The target is a CRM domain-containing protein from an endosymbiont of Galathealinum brachiosum, with the sequence: MPLSKPQMKHLVSLTHNLKAVIMIGQNGLTENILKELEIALDFHELVKIKIASGDKGTLNQIIEQLIHKTSAEKVKAIGKTLTLFRRNTQKPKIDLPKR

The starting design is a helical minibinder of 84 residues: SEEEVSEEEDNEMRKEFVMLKYEFADLEEEYERRGLKELGPLFEEGEDIAFEIRDLLENNKNARDTIERFRRFVAEAKARIAAQ

In silico complex, binder last:
Amino acid sequence: MPLSKPQMKHLVSLTHNLKAVIMIGQNGLTENILKELEIALDFHELVKIKIASGDKGTLNQIIEQLIHKTSAEKVKAIGKTLTLFRRNTQKPKIDLPKR
Amino acid sequence: SEEEVSEEEDNEMRKEFVMLKYEFADLEEEYERRGLKELGPLFEEGEDIAFEIRDLLENNKNARDTIERFRRFVAEAKARIAAQ
């Protein structure tokens, strides 16, 4: 089920205070980074990622790969940061507004 | 098989590393919020350890000892912040 507009707006409001714990460097999206991101999404649901890329085309390709591989929703992409959300239906973490 | 056990041990090591990075980030947030400028070098040291772990993992090297060092470092950083 896709996020409703109120749910997305709520998640966007939470992104301001997030720290980027997942970092993607010059080696791009590696299997090791993907394993870490999967763990972070399962534990926290809302995860901020810093992508240190050289140009906008590479940045966009990495963002598309992340979304595709994790099936997460893009909450916010600004500058070199990306925030993803993926609901853990077994152990929900973030309270989402109804609707 | 031993590879299956080694894979399980690798997964647990990665879970701990992710957990420690989140704990360290929480300490950094508290450090910034409270304006504890004298602890800046401590957080630089923590970032260096985390980068070392990343380099070891990307080069298929054993990162367990460095993750254990990070765990002890995070615990010490937490204690120093609590003592402020």
């Amino acid at each position: 089920m896709p996020l409703s507009k109120p749910q997305m707006k709520h998640l966007v409001s939470l992104t301001h205070n997030l720290k980027a714990v997942i970092m993607i460097g010059q080696n791009g999206l590696t299997e090791n980074i993907l394993k870490e991101l999967e763990i972070a999404l399962d534990f926290h649901e809302l995860v901020k990622i810093k992508i240190a890329s050289g140009d906008k085309g590479t940045l966009n390709q990495i963002i598309e790969q992340l979304i595709h591989k994790t099936s997460a929703e893009k909450v916010k992409a600004i500058g070199k940061t990306l925030t993803l959300f993926r609901r853990n239906t077994q152990k929900p973490k973030i309270d989402l507004p109804k609707r | 098989s031993e590879e299956e056990v080694s894979e399980e041990e690798d997964n647990e090591m990665r879970k701990e590393f992710v957990m420690l990075k989140y704990e360290f980030a929480d300490l950094e947030e508290e450090y910034e919020r409270r304006g504890l400028k004298e602890l800046g070098p401590l957080f630089e040291e923590g970032e260096d350890i985390a980068f070392e772990i990343r380099d070891l993992l990307e080069n298929n090297k054993n990162a367990r000892d460095t993750i254990e060092r990070f765990r002890r470092f995070v615990a010490e950083a937490k204690a120093r912040i609590a003592a402020q």

The site centres on a target helix that presents polar Asn32, Lys35 and Glu36, followed by nonpolar Ile39 and Ala40 and then His44. Neighbouring target loops contribute Lys19, Val21 and Thr30. The binder lays its first helix across this surface, while its second helix and the following loop reach the polar end. All structures and effects on binding described here come from computation rather than measurement. Each candidate is made from and compared with the reference, meaning the best design so far, initially the starting design.

The first candidate carries F17L, at a first-helix phenylalanine that rests against target Glu36. It is expected to be a much weaker binder, and no reliable bound pose emerges. Leucine is still hydrophobic, so the size or flat face of the phenyl ring probably matters.

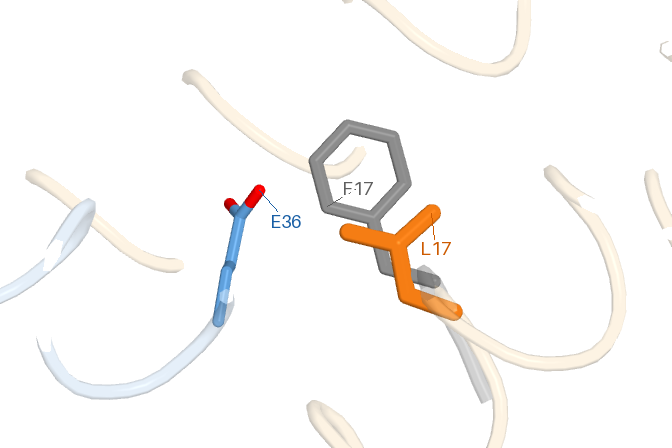
F17L beside target Glu36, with the old side chain in gray, the new one in orange and target residues in blue. The close-ups each come from a single predicted structure, whose polar contacts are dashed; only those that persist from model to model count as bonds in the text.

R54P replaces the second-helix arginine that forms a salt bridge with target Glu36. The prediction is for much weaker binding, with no well-defined complex. Proline removes the positive charge and tends to disrupt helices, and either effect could be responsible.

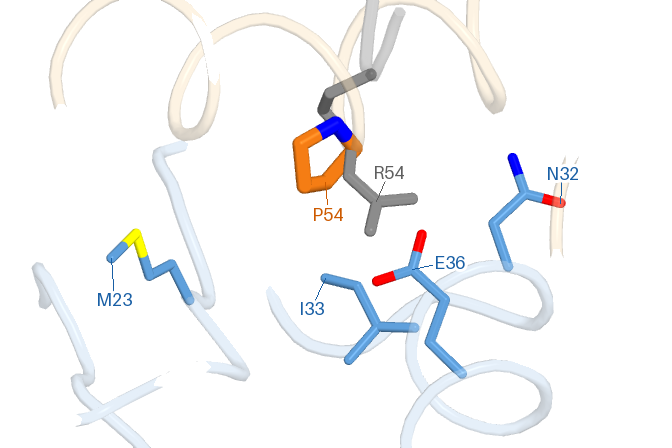
R54P with target Met23, Asn32, Ile33 and Glu36.

Y22A, E58Q and T66A come together. Binder Tyr22 lies against target Val21, Ala40 and His44, the binder's loop residue Glu58 hydrogen-bonds to target Thr30 and Asn32, and Thr66 in its third helix has no consistent contact. This candidate is expected to bind much more weakly and cannot be placed with confidence. Loss of the tyrosine's broad packing surface is plausible as a cause, but the edits are not separated here.

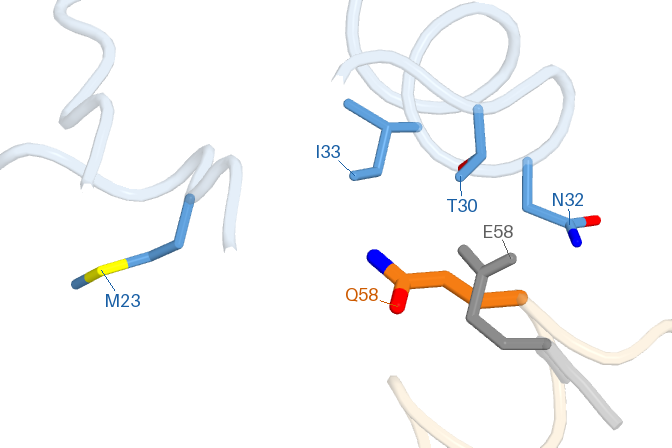
E58Q, overlaid on the earlier pose, with target Met23, Thr30, Asn32 and Ile33.

K21R alters a first-helix lysine that touches target Val21 and pairs with target Glu36. A much weaker binder is expected, and its pose is uncertain. Since the charge is preserved, the bulkier charged tip of arginine or its different hydrogen-bond geometry may fit poorly.

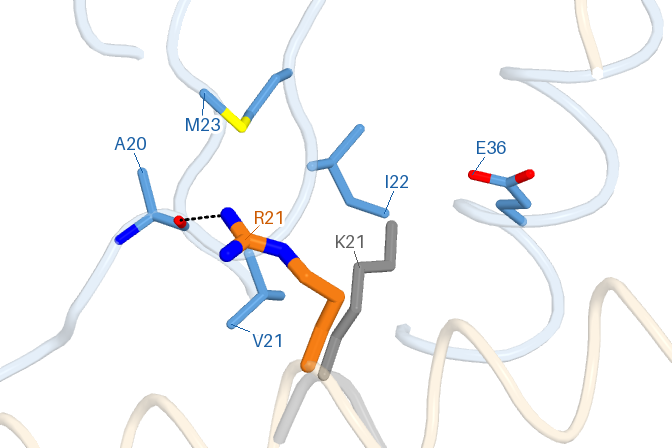
K21R with target Val21, Ile22, Met23 and Glu36.

The next candidate combines Y22G, E29Q and E58H. These affect the binder's tyrosine over target Val21, Ala40 and His44, a first-helix glutamate that grazes target Lys19, and the loop glutamate bonded to target Thr30 and Asn32. Predicted binding is much weaker, with no dependable pose. Glycine removes the ring and may loosen the helix, although the other edits could share the blame.

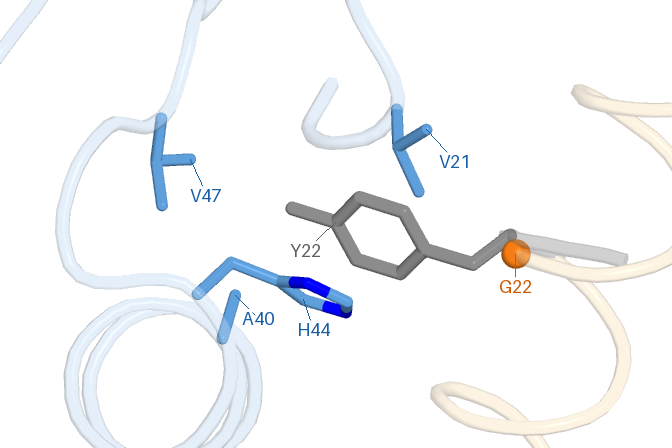
Y22G, overlaid on the earlier pose, with target Val21, Ala40, His44 and Val47.

E58Q is then made alone, at the glutamate that engages target Thr30 and Asn32. This too is expected to be a much weaker binder, and it finds no convincing placement. Glutamine has nearly the same shape, which suggests that the carboxylate matters for its charge or as a hydrogen-bond acceptor. The earlier combination containing E58Q therefore cannot establish the importance of binder Tyr22.

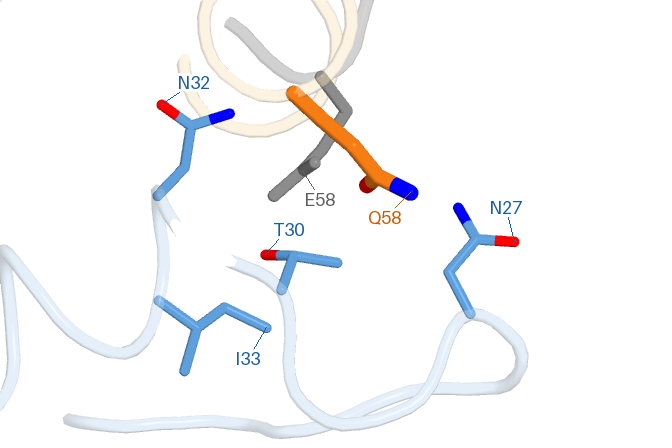
E58Q, overlaid on the earlier pose, with target Asn27, Thr30, Asn32 and Ile33.

V18Y changes a first-helix valine seated against target Glu36, Ile39 and Ala40. Binding is expected to weaken greatly, and the complex is left undefined. Where the two helices approach so closely, there is probably too little room for a tyrosine ring.

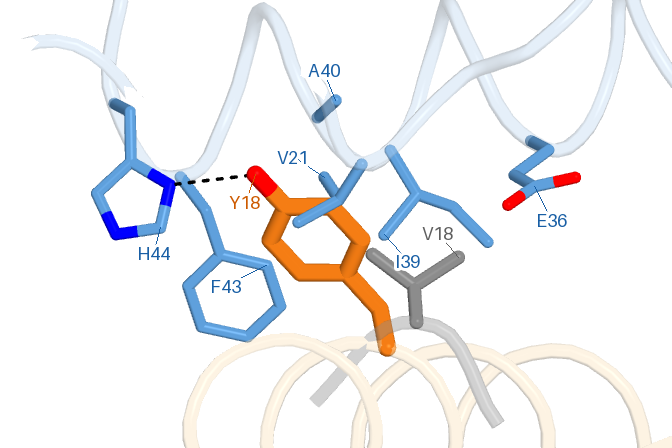
V18Y with target Val21, Glu36, Ile39, Ala40, Phe43 and His44.

E28D shortens a first-helix glutamate that has no lasting contact with the target. The candidate is expected to be a weaker binder and lacks a reliable pose. The contacts do not explain this, though aspartate's lower helix propensity might.

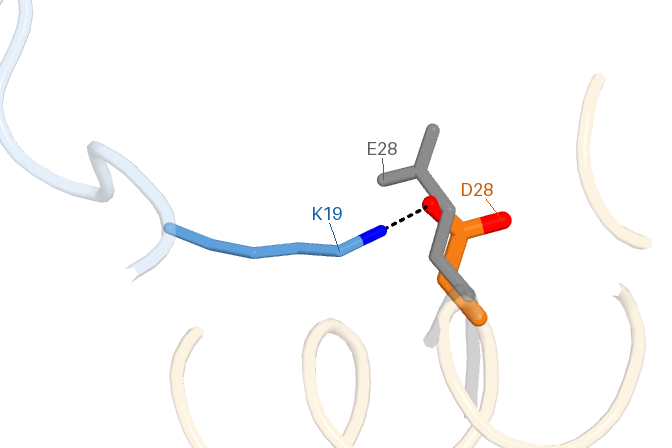
E28D with target Lys19.

R14M replaces a first-helix arginine that hydrogen-bonds to target Asn32 and lies against target Lys35, which is also positively charged. This candidate is expected to be a stronger binder and becomes the reference. The methionine packs along target Asn32, Lys35, Glu36 and Ile39, while binder Glu58 loses its contact with target Asn32. The likely gain is relief of charge repulsion, together with a flexible nonpolar chain that can cover the carbon-rich stems of polar side chains.

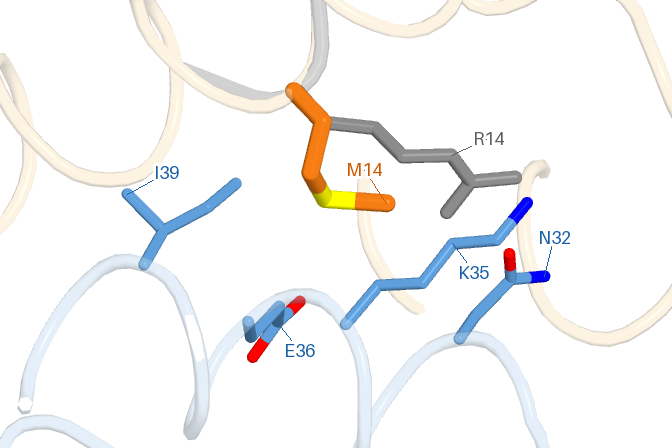
R14M with target Asn32, Lys35, Glu36 and Ile39.

On this background, E28Q and E29Q neutralize adjacent glutamates. In the reference, binder Glu28 now leans on target Lys19, and binder Glu29 brushes target Asn17. Stronger binding is predicted, and both edits are carried forward. Binder Gln28 only skims target Lys19, whereas binder Gln29 packs against it and hydrogen-bonds to the backbone of target Asn17. An amide can donate a hydrogen bond where a carboxylate cannot, which may help, but neither edit is tested alone.

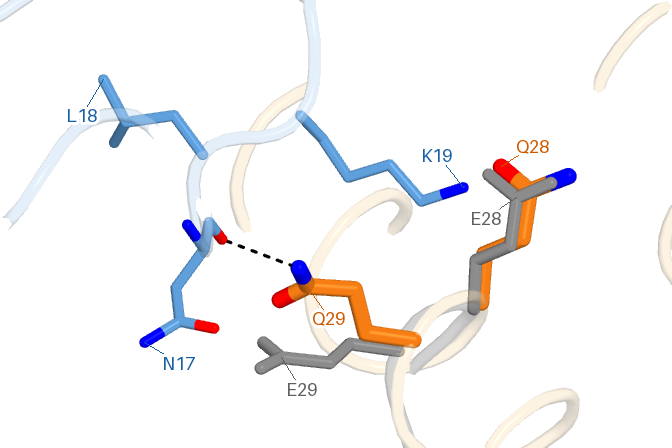
E28Q and E29Q with target Asn17, Leu18 and Lys19.

E32D and E58H follow. Binder Glu32, in the first helix, forms a salt bridge with target Lys19, and binder Glu58 retains its hydrogen bond to target Thr30. The pair is expected to give a weaker binder. The aspartate makes no regular contact, and the histidine rests on target Ile33 instead of Thr30. Either lost polar interaction could contribute.

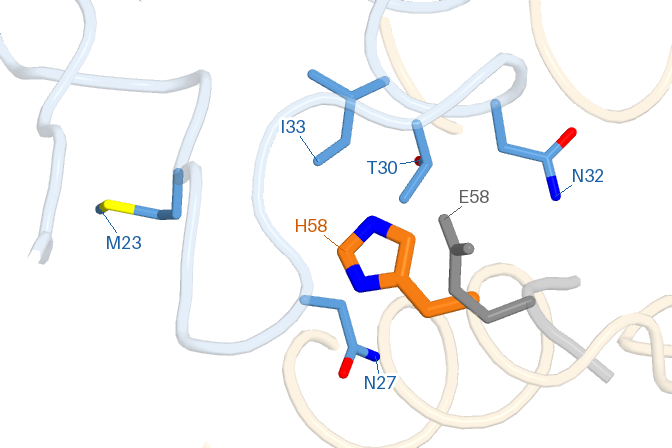
E58H with target Met23, Asn27, Thr30, Asn32 and Ile33.

E58H by itself changes only the glutamate bonded to target Thr30. Again the expectation is a weaker binder. The histidine touches and hydrogen-bonds to target Asn27, which apparently does not compensate for leaving Thr30. As with glutamine, the result suggests that this loop position prefers a carboxylate.

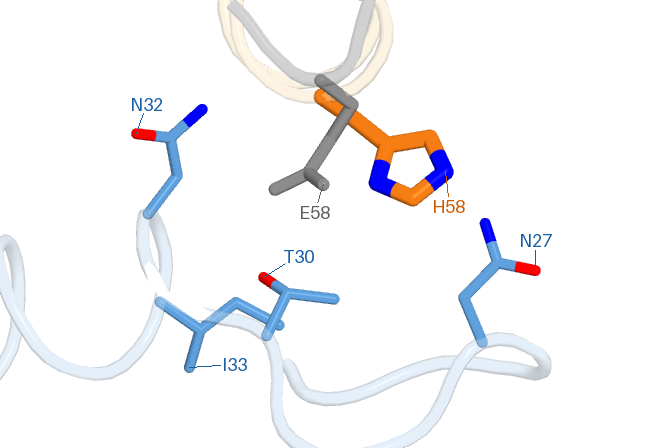
E58H with target Asn27, Thr30, Asn32 and Ile33.

Y22G is next paired with E58H, changing both the ring against target Val21, Ala40 and His44 and the partner of target Thr30. This candidate is expected to be a much weaker binder. Binder Gly22 scarcely reaches target His44, while binder His58 contacts target Asn32 and Ile33 and hydrogen-bonds to Glu36. Binder Asp10 and Asn11 also gain polar contacts with target Lys35, as does binder Arg54 with the backbone of target Val21. The decline exceeds that for E58H alone, so the tyrosine's packing, or the helix stability lost with glycine, probably outweighs these additions.

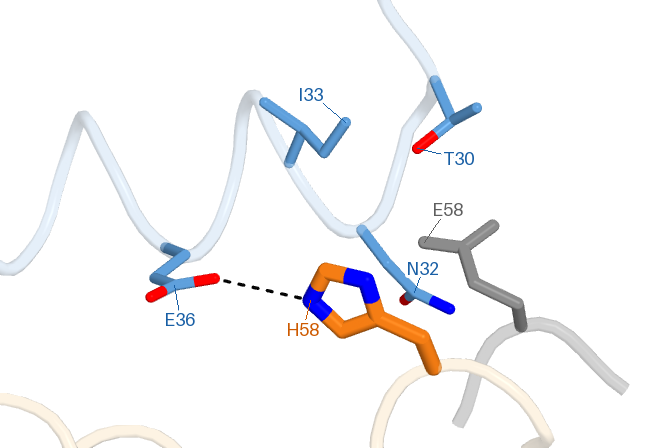
E58H with target Thr30, Asn32, Ile33 and Glu36.

Another candidate joins M19V, E58H and N59G. Binder Met19 in the first helix and Asn59 in the loop have no persistent target contact, while Glu58 holds target Thr30. Much weaker binding is expected. Binder Val19 reaches target Phe43, binder His58 again meets target Asn32, Ile33 and Glu36, and the glycine has no regular partner. New polar contacts form with target Lys35 and Asn32, but binder Met14 and Leu57 both let go of that asparagine. Valine may destabilize the helix and glycine may loosen the loop, although the contacts single out no cause.

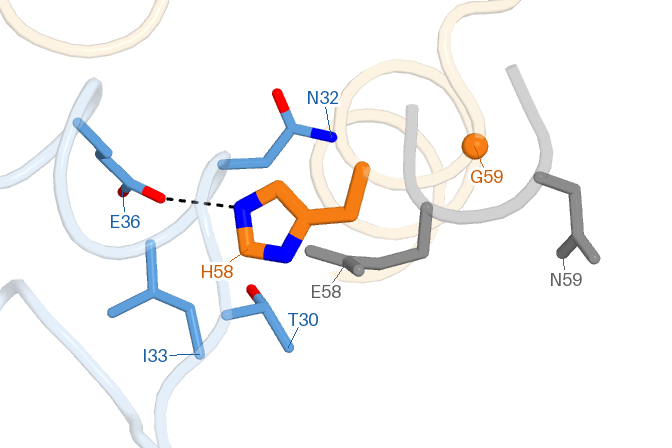
E58H and N59G with target Thr30, Asn32, Ile33 and Glu36.

K21F, L57N and N60S are made together. Binder Lys21 lies on target Val21, hydrogen-bonds to its backbone and forms a salt bridge with target Glu36. In the binder's loop, Leu57 bonds through its backbone to target Asn32, and Asn60 has no stable contact. The result is expected to be a stronger binder, and all three edits enter the reference.

The pose shifts. Binder Phe21 keeps the packing against target Val21, and binder Asn57 settles against target Thr30 and Glu31, hydrogen-bonding to the latter's backbone. Binder Phe51 now covers target Met23 and Gly25, and binder Asp10 pairs with target Lys35, while binder Met14 and Val18 give up some packing on the target helix. The benefit may lie in this overall reseating and cannot be assigned to one edit. The lysine's salt bridge is evidently dispensable in this setting.

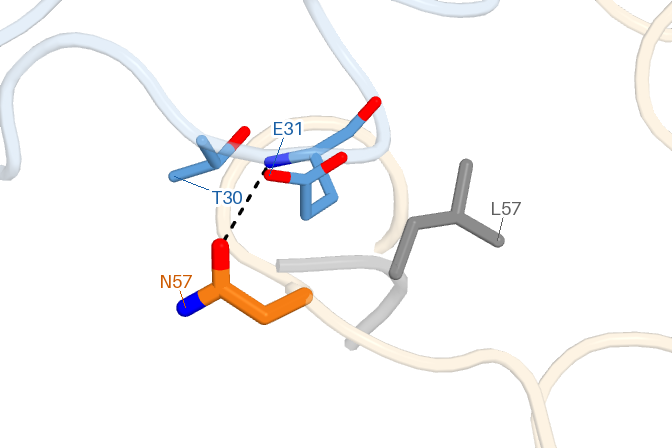
L57N, with the old binder overlaid on the new pose, beside target Thr30 and Glu31.

D10L replaces the first-helix aspartate now paired with target Lys35. Expected binding falls steeply. The leucine makes only glancing contact with target Asn32 and Lys35. Binder Asn11 picks up that lysine and binder Val18 regains target Ala40, but binder Met14 leaves the lysine and binder Phe51 leaves target Met23 and Gly25. The salt bridge may thus help to hold the shifted pose.

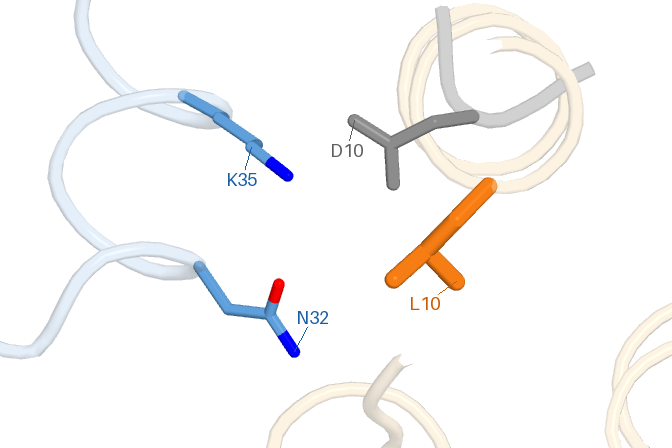
D10L with target Asn32 and Lys35.

F21Q and N57L change the binder's ring on target Val21 and its asparagine against target Thr30 and Glu31. A much weaker binder is predicted. Binder Gln21 still touches target Val21 and hydrogen-bonds to target Glu36, and the restored Leu57 recovers its backbone bond to target Asn32. Earlier packing on target Ile39 and Ala40 returns, while binder Asp10 loses its salt bridge and binder Phe51 its packing. This resembles a return to the former pose, suggesting that Phe21, Asn57 or both support the newer one.

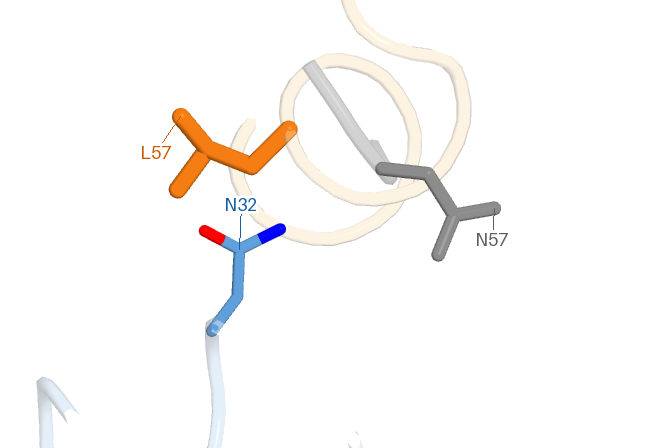
N57L, with the old binder overlaid on the new pose, beside target Asn32.

F17H exchanges the binder's phenyl ring against target Glu36 for an imidazole. The candidate is expected to be a much weaker binder, with no trustworthy pose. Taken with the leucine result, this suggests a need for a large nonpolar ring, since neither hydrophobicity nor aromaticity alone appears sufficient.

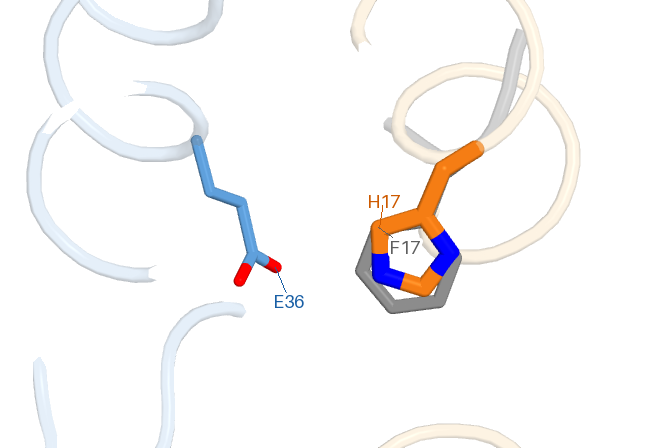
F17H, overlaid on the earlier pose, with target Glu36.

The best design overall carries R14M, K21F, E28Q, E29Q, L57N and N60S, and is expected to be a much stronger binder than the starting design, with a confidently modelled interface. Its sequence is: SEEEVSEEEDNEMMKEFVMLFYEFADLQQEYERRGLKELGPLFEEGEDIAFEIRDLNENSKNARDTIERFRRFVAEAKARIAAQ

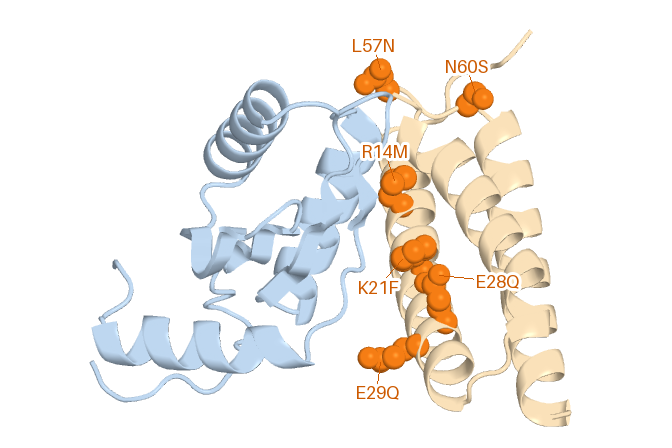
The whole final complex, with the target in pale blue, the binder in pale orange and side chains that differ from the start as orange spheres.

Against this target, the predictions favor a binder helix with a closely fitted, largely nonpolar face. On that face, uncharged Met14 lies beside target Asn32 and Lys35, the ring of Phe17 covers target Glu36, and compact Val18 fits against target Glu36 and Ile39. Binder Phe21 and Tyr22 add aromatic packing on target Val21, with the tyrosine also reaching target His44.

Around this face they favor specific polar partners: acidic binder Asp10 for target Lys35, and basic binder Arg54 for target Glu36. Amides at binder positions 29 and 57 sit against target Lys19 and target Thr30 and Glu31 respectively, though these, like Phe21, are supported only as parts of combined edits. The preferred pose also brings binder Phe51 onto target Met23 and Gly25. Glutamate remains the best residue tried at binder position 58, although it is not among the final pose's contacts.

The predictions argue against a positive charge at binder position 14, leucine at 10, a smaller or more polar side chain at 17, a bulky ring at 18, arginine at 21, and glycine or proline in place of helical contact residues. They also caution against judging an edit by the hydrogen bonds it adds, since several candidates gain new ones and are still expected to be weaker binders.